Researcher: The target is ATP-dependent dethiobiotin synthetase BioD from Enterobacterales: MKNCWFITGTDTDAGKTVATCGLLQAAAQRGWRAAGYKPVASGAEMTAEGLRNRDGLLLQRYSLSGLHYAEINPLTFAEATSPHIVSQAENRPVTAQAMSAGLQHLKTKADWIAVEGAGGWFTPLGEGFLYPEWVIREQLPVILVVGMKLGCINHALLTAEAIQASGQVLAAG

The starting antibody Fv, numbered sequentially along each chain, is: VH: QVQLVQSGAEVKKPGSSVKVSCKASGYSISADYMHWVRQAPGQGLEWIGYIDLEFGKLEYNQNFKDKATITADESTNTAYMELSSLRSEDTAFYFCARQELALQYWGQGTTVTVSS VL: DIQLTQSPSSLSASVGDRVTMSCKSSQSLSGEDSDVNELAWYQQKPGKAPKLLIYWNSVLQSGVPSRFSGSGSGTDFTLTISSLQPEDIATYYCHQYLDGHTFGGGTKLEIK

In silico complex, binder last:
């Protein structure tokens, strides 16, 4: 499947999630079976339905119907600290294998996937394991969110097709 | 913490029915799939079916389609499985299990014994 | 209608041994355009409910010791215990959830 993108940001989580949800909505309007994927999330809150991260819930809402939360966000941590610290403290290591397996699982249900990062591009995920290493291993084209406006969804979708062809980082504002 | 507590053991006569309950605590039964699994004495595990309240789905193993009825009550956070027209070969342990990605949480099991 | 065949049906090993057991499916457990296999492994001790060990063939469930691992792909799968411990006495089941749900017949593991 060629419609799988990694969304990262320069300095704000709200910008990444808003942009990812806009891309999911635009893909769905064009007839794609779109899903958001946030493999690793921290700062989650305990709810009646289990541990939930706000970004993960938004991605679930804007994804195709029938995806349960754990399919969107399999590695969820309560403390609002970096993934490598909280995962060690909870003895729940973040591995490239788990992140990749979750992505491949979503490919069985979706034909358009937006993967939302955690923190910035060089976010540590574990001992000697940085987020870009996984993104490169999965060969994901990268979208860099820079002050993206919601009203530019058509432009963002056309730009996403161009990035898909080349793997270039696109700044949007 | 997530817990699944099932109703107690049942002894039933052939031809009757039984309803096994599975009360969840620590999470809502509407959050993910609730499965039922059977294990006859000395035998392996056999999948019966699931209910998915979030998306309104029910699925049954074909072998149990005319035997089992799975329901749930969100207000009491309890799932149910009813077995009809009981026969001696329905004697087994019956488990409920919650699926997040696979079957992560299991009830303690309910013994159903069918004898005359 | 996916069938799972586990072998051997029983085995004995000594504490510290590397133990392997097999699960074979009648058809591939990977989805279209997917490298993940929708297979899980469970441990069941006598009189207890099963306990999830591994899901997606190779991903270790939280709280499960790292001596457990899953490998294989397509139709042939292996559960490995790298150094057998006394508490590993159990029956082990594989489970596919690609299309419907099926359990293997189990492998009973005993300590010599």
């Amino acid at each position: 499947m060629k419609n799988c993108w990694f969304i990262t940001g320069t300095d704000t989580d709200a910008g990444k999630t808003v942009a990812t949800c806009g891309l999911l909505q635009a893909a769905a309007q064009r007839g794609w079976r779109a899903a958001g994927y946030k493999p690793v999330a921290s700062g989650a809150e305990m709810t009646a339905e289990g541990l939930r991260n706000r970004d993960g819930l938004l991605l679930q809402r804007y994804s195709l119907s029938g995806l349960h939360y754990a399919e969107i966000n399999p590695l969820t941590f309560a403390e609002a600290t970096s993934p490598h610290i909280v995962s060690q403290a909870e003895n729940r290591p973040v591995t490239a294998q788990a992140m990749s397996a979750g992505l491949q699982h979503l490919k069985t249900k979706a034909d358009w996937i937006a993967v939302e990062g955690a923190g910035g591009w060089f976010t540590p995920l574990g001992e000697g394991f940085l987020y870009p290493e996984w993104v490169i291993r999965e060969q994901l084209p990268v979208i860099l969110v820079v002050g993206m406006k919601l009203g530019c969804i058509n432009h963002a979708l056309l730009t996403a097709e161009a990035i898909q062809a080349s793997g270039q980082v696109l700044a949007a504002g | 913490q997530v817990q699944l507590v099932q109703s107690g053991a049942e002894v039933k006569k052939p031809g009757s029915s039984v309803k096994v309950s599975c009360k969840a605590s620590g999470y809502s039964i509407s959050a993910d799939y609730m499965h039922w699994v059977r294990q006859a004495p000395g035998q392996g595990l056999e999948w019966i079916g699931y209910i998915d309240l979030e998306f309104g789905k029910l699925e049954y193993n074909q072998n149990f389609k005319d035997k089992a009825t799975i329901t749930a009550d969100e207000s009491t956070n309890t799932a149910y499985m009813e077995l009809s027209s009981l026969r001696s070969e329905d004697t087994a342990f019956y488990f409920c299990a919650r699926q997040e990605l696979a079957l992560q949480y299991w009830g303690q099991g309910t013994t159903v014994t069918v004898s005359s | 209608d996916i069938q799972l065949t586990q072998s051997p049906s029983s085995l004995s090993a000594s504490v510290g041994d590397r133990v392997t057991m097999s699960c074979k499916s009648s058809q591939s457990l990977s989805g279209e355009d997917s490298d993940v296999n929708e297979l899980a492994w469970y441990q069941q001790k006598p009189g207890k409910a099963p306990k999830l060990l591994i899901y997606w063939n190779s991903v270790l469930q939280s709280g499960v010791p790292s001596r457990f691992s899953g490998s294989g792909s397509g139709t042939d799968f292996t559960l490995t215990i790298s150094s057998l411990q006394p508490e590993d006495i159990a029956t082990y089941y594989c489970h596919q959830y690609l299309d419907g749900h099926t359990f293997g017949g189990g492998t009973k593991l005993e300590i010599k």

Modeller: All structures and effects here come from computation rather than experiment.

Researcher: VH Leu101 rests against target Ala70 and Glu71. How does binding shift, if at all, with VH L101Y?

Modeller: Predicted binding shifts sharply downward, so the starting design remains the current lead. No reliable binding mode emerges. Perhaps the ring is too bulky for that spot on the target helix.

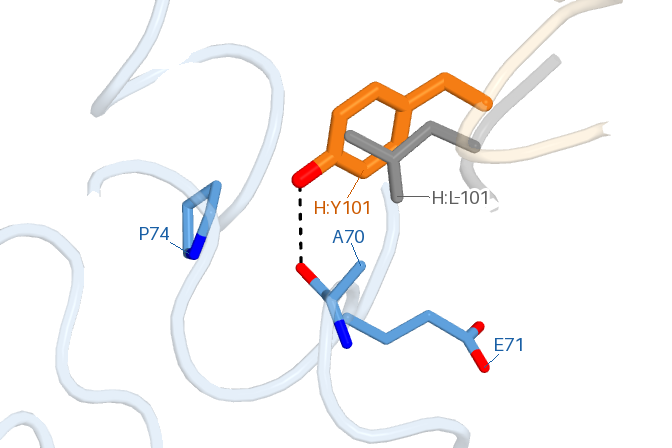
VH L101Y near target Ala70, Glu71 and Pro74, with the old side chain gray, the new one orange and target residues blue. The close-ups each come from a single predicted structure, whose polar contacts are dashed; the text counts only contacts that most of the models share.

Researcher: VL Ser62 grazes target Arg92. Does VL S62Q reduce binding?

Modeller: Yes, it is predicted to. The longer glutamine lies against target Arg92 and hydrogen-bonds to it, so the contacts don't explain the decline.

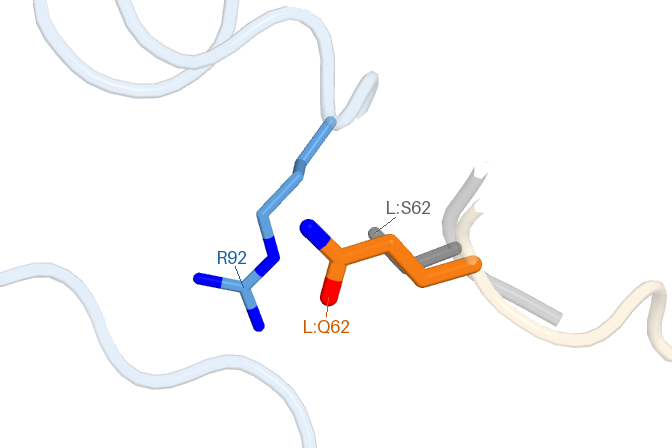
VL S62Q beside target Arg92.

Researcher: VH Ser30 brushes target Glu49, and VH Leu101 meets target Ala70 and Glu71. Does VH S30R+L101M make a better or a worse binder?

Modeller: A much worse one in the prediction, with no dependable placement. Flexible methionine may fit less snugly than branched leucine, but the arginine could equally be responsible.

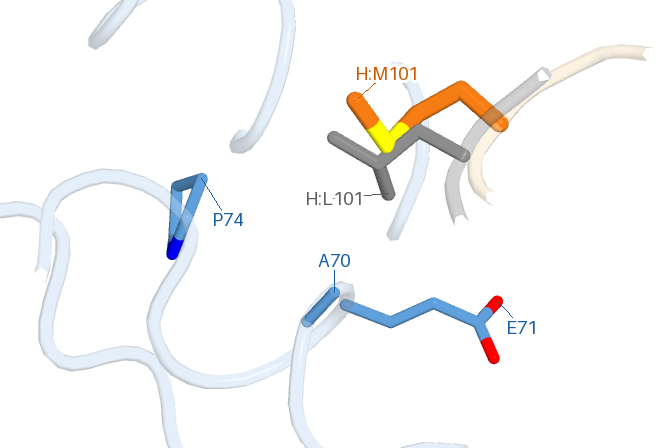
VH L101M with target Ala70, Glu71 and Pro74.

Researcher: VH Glu54 lies against target His68, and VL Glu38 hydrogen-bonds to target His105. With VH E54G + VL E38F, would the complex be more or less stable?

Modeller: Far less stable, as modelled, and its geometry is uncertain. Phenylalanine cannot keep that hydrogen bond, and glycine may loosen its loop, but their effects can't be separated.

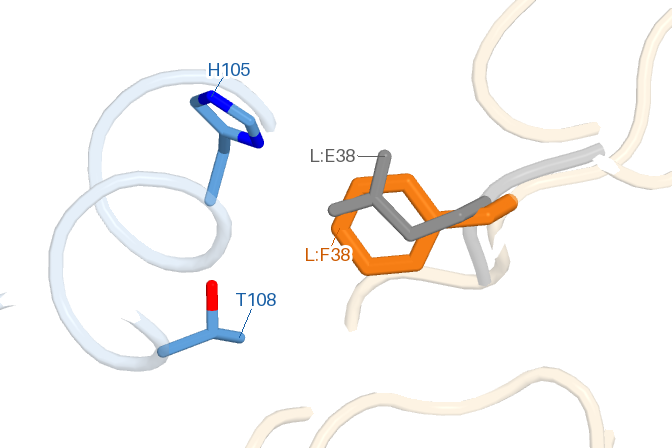
VL E38F with target His105 and Thr108.

Researcher: VH L101P replaces the leucine touching target Ala70 and Glu71. Keep or toss, binding-wise?

Modeller: Toss; predicted binding worsens greatly, and no clear complex emerges. Proline restricts the backbone and reaches less far, which may disturb CDR-H3.

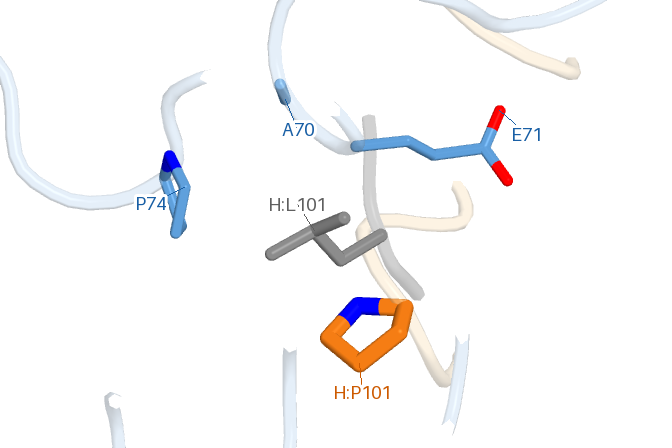
VH L101P near target Ala70, Glu71 and Pro74.

Researcher: VL Glu38 and Ser58 hydrogen-bond to target His105 and Gln97, respectively. Rate VL E38D+S58D: helps, hurts, or neutral?

Modeller: Hurts badly, by the prediction, leaving no trustworthy contacts. VL Asp38 may be too short to reach its partner, or the new charge at VL 58 may be unwelcome.

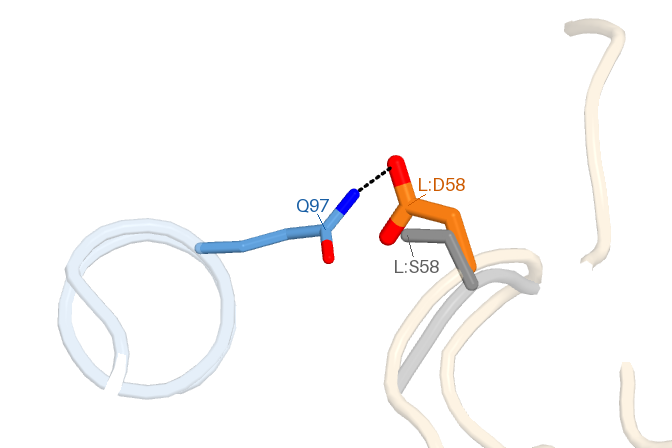
VL S58D beside target Gln97.

Researcher: VL Asp33 only skims target Gln104 and Lys107. How does binding shift with VL D33S?

Modeller: Predicted binding hardly shifts, so the current lead stays. Serine skims the same residues, suggesting that the charge contributes little here.

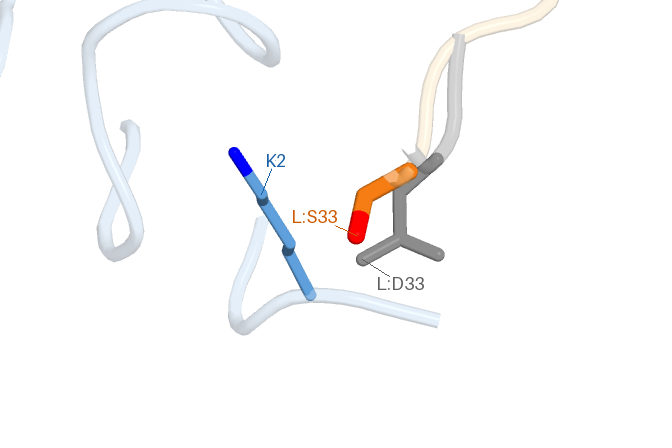
VL D33S with target Lys2.

Researcher: VL Val36 nestles against target Ala101, Gln104 and His105. Does VL V36I reduce binding?

Modeller: Yes, computed binding falls steeply, and the Fv has no settled position. There may be little room for an extra carbon against this helix.

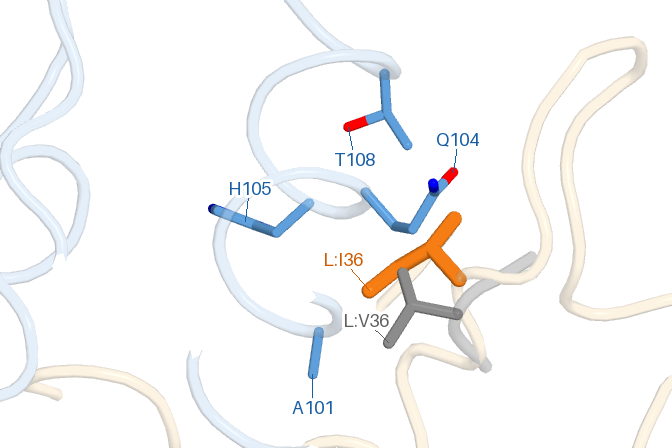
VL V36I with target Ala101, Gln104, His105 and Thr108.

Researcher: VH Leu101 contacts target Ala70 and Glu71, while VL Glu32 has no lasting partner. Is VH L101W + VL E32D a better or a worse binder?

Modeller: It is expected to be far worse, and its placement is unresolved. A bulky tryptophan would echo the tyrosine result, though this design doesn't isolate it.

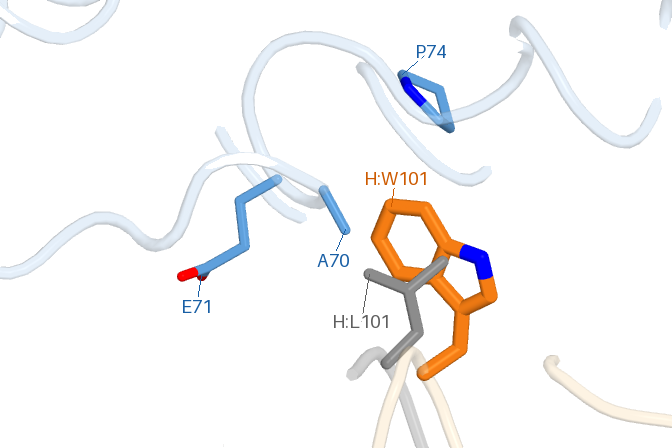
VH L101W near target Ala70, Glu71 and Pro74.

Researcher: Back to VL Asp33, at the fringe of target Gln104 and Lys107. With VL D33N, would the complex be more or less stable?

Modeller: About equally stable, as modelled, and the replacement isn't kept. Asparagine grazes only target Lys107, and VL Asp35 stops packing against target Gln104. Again the charge looks dispensable.

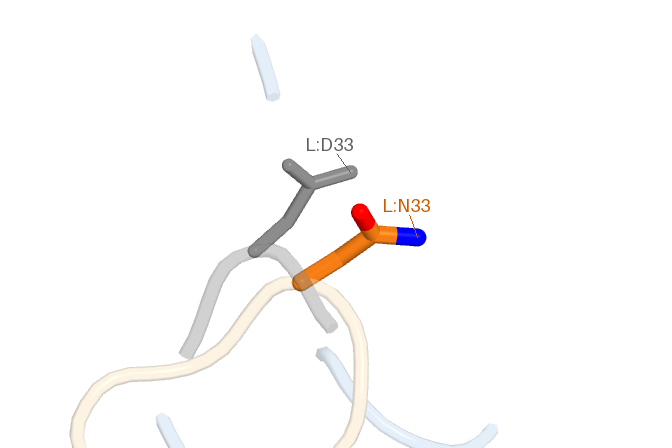
VL D33N, with no target residue close enough to draw.

Researcher: VL Val36 touches target Ala101, Gln104 and His105, and VL Glu38 hydrogen-bonds to that histidine. VL V36T+E38S: keep or toss?

Modeller: Toss; predicted binding worsens. Threonine sits against target Ala101 and Gln104 and hydrogen-bonds to the alanine's backbone, but serine finds no steady partner. Both positions lose target His105, which probably outweighs the new bond.

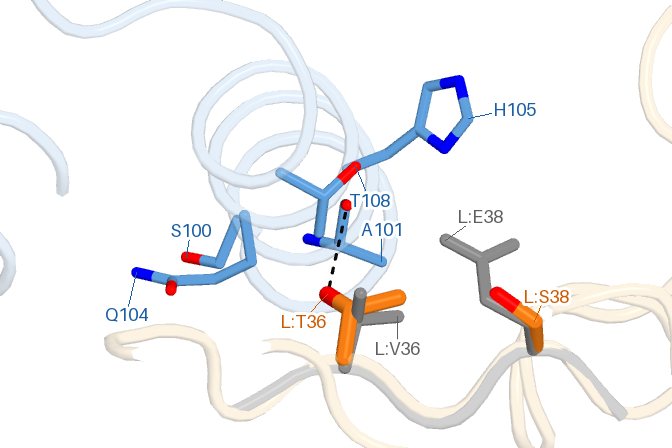
VL V36T+E38S with target Ser100, Ala101, Gln104, His105 and Thr108.

Researcher: VH Phe55 covers target Gly66, Leu67 and His68, and VL Ser58 hydrogen-bonds to target Gln97. Rate VH F55N + VL S58T: helps, hurts, or neutral?

Modeller: Hurts greatly in the prediction, with no convincing arrangement. Asparagine gives up the ring's broad surface, and threonine's methyl might crowd its site; either could be the cause.

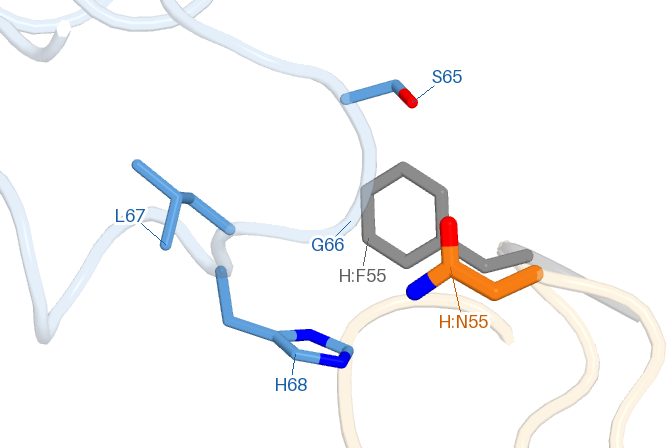
VH F55N beside target Ser65, Gly66, Leu67 and His68.

Researcher: VH Tyr33 leans on target His68. Which way, if any, does binding shift with VH Y33F?

Modeller: It is predicted to shift downward. Only the hydroxyl is removed, so it seems to matter, but the modelled complex is too uncertain to show why.

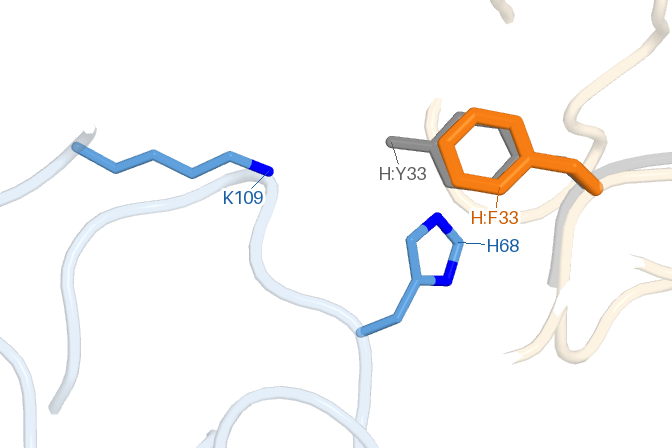
VH Y33F with target His68 and Lys109.

Researcher: VH Tyr27 just reaches target Ala48, and VH Phe55 lies over target Gly66, Leu67 and His68. Does VH Y27T+F55Y reduce binding?

Modeller: No, it increases predicted binding, and this design becomes the current lead. VH Thr27 hydrogen-bonds to the backbone of target Glu49. VH Tyr55 keeps the ring's contacts, adds target Ser65 and hydrogen-bonds to the backbone of target Leu67. Loops often leave backbone groups free for such bonds, which may explain the gain, though neither replacement can be credited alone.

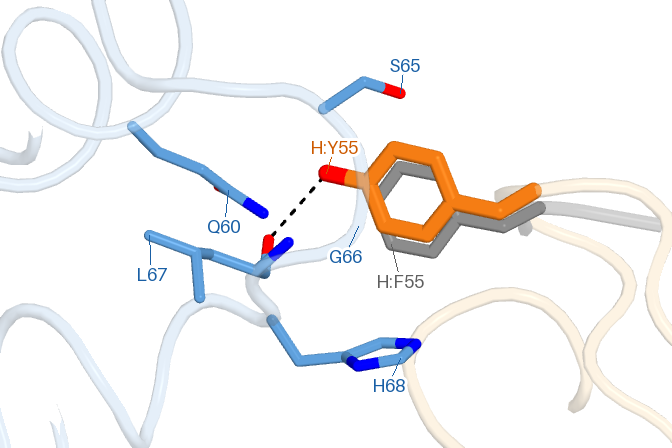
VH F55Y with target Gln60, Ser65, Gly66, Leu67 and His68.

Researcher: In this lead, VH Leu101 still meets target Ala70 and Glu71. Does adding VH L101Y make a better or a worse binder?

Modeller: A far worse one, as computed, so leucine stays. Again no reliable complex emerges, suggesting that the ring fits poorly in either background.

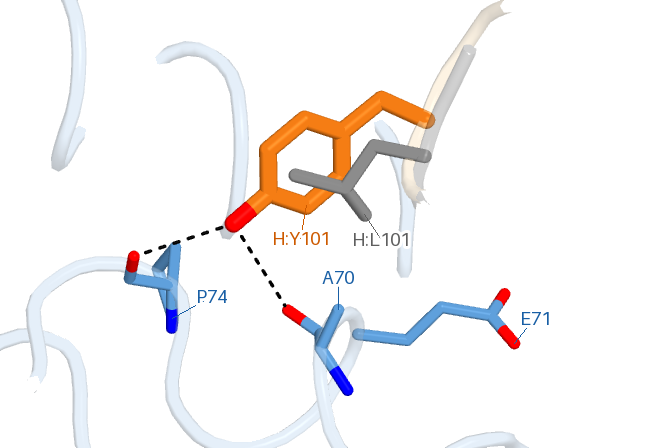
VH L101Y beside target Ala70, Glu71 and Pro74.

Researcher: VL Glu38 still hydrogen-bonds to target His105. If VL E38Y went into the current lead, would the complex be more or less stable?

Modeller: More stable in the prediction, so it is kept. Tyrosine hydrogen-bonds to target His105 and Thr108 and rests against the histidine. VL Ser34 gains a hydrogen bond to target Gln104, while VL Val36 loses its packing with target Ala101 and His105. Reach and a polar tip probably matter more at VL 38 than negative charge.

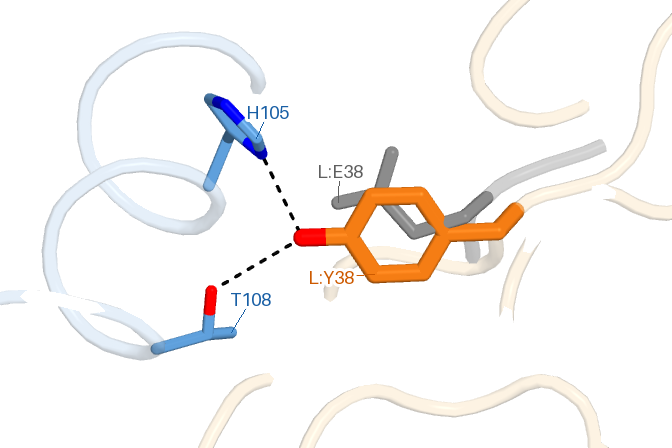
VL E38Y with target His105 and Thr108.

Researcher: Which design is best overall?

Modeller: The one carrying VH Y27T+F55Y and VL E38Y. Its interface is confidently modelled, and it is predicted to bind far better than the start: VH: QVQLVQSGAEVKKPGSSVKVSCKASGTSISADYMHWVRQAPGQGLEWIGYIDLEYGKLEYNQNFKDKATITADESTNTAYMELSSLRSEDTAFYFCARQELALQYWGQGTTVTVSS VL: DIQLTQSPSSLSASVGDRVTMSCKSSQSLSGEDSDVNYLAWYQQKPGKAPKLLIYWNSVLQSGVPSRFSGSGSGTDFTLTISSLQPEDIATYYCHQYLDGHTFGGGTKLEIK

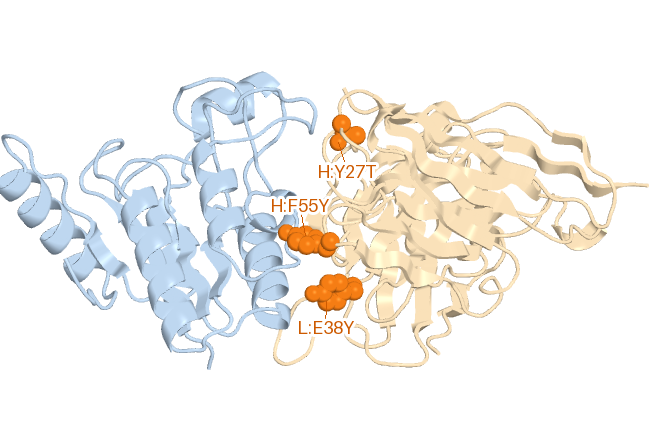
The whole final complex, with the target pale blue, the binder pale orange and side chains that differ from the start as orange spheres.

Researcher: What does this target want from a binder?

Modeller: The predictions favor close packing combined with hydrogen bonds. Along the target loop from Ser65 to His68, they favor tyrosines at VH 33 and 55, with VH Asp32 against target His68 and VH Asp52 bonded to it. Small polar VH Thr27 and Ser28 bond to the backbone of target Glu49 and Ala48. Leucine is preferred at VH 101, against target Ala70 and Glu71.

Along the target helix from Gln97 to Thr108, they favor a hydrogen-bonding aromatic at VL 38, which joins VL Trp56 on target His105. VL Ser34, Asp35 and compact Val36 engage target Gln104, and VL Ser58 bonds to target Gln97.

They disfavor tyrosine or proline at VH 101, phenylalanine at VH 33, isoleucine at VL 36 and glutamine at VL 62, despite that glutamine's added hydrogen bond. Methionine or tryptophan at VH 101, asparagine at VH 55, and short or nonpolar side chains at VL 38 also fare poorly, though that evidence comes only from paired replacements.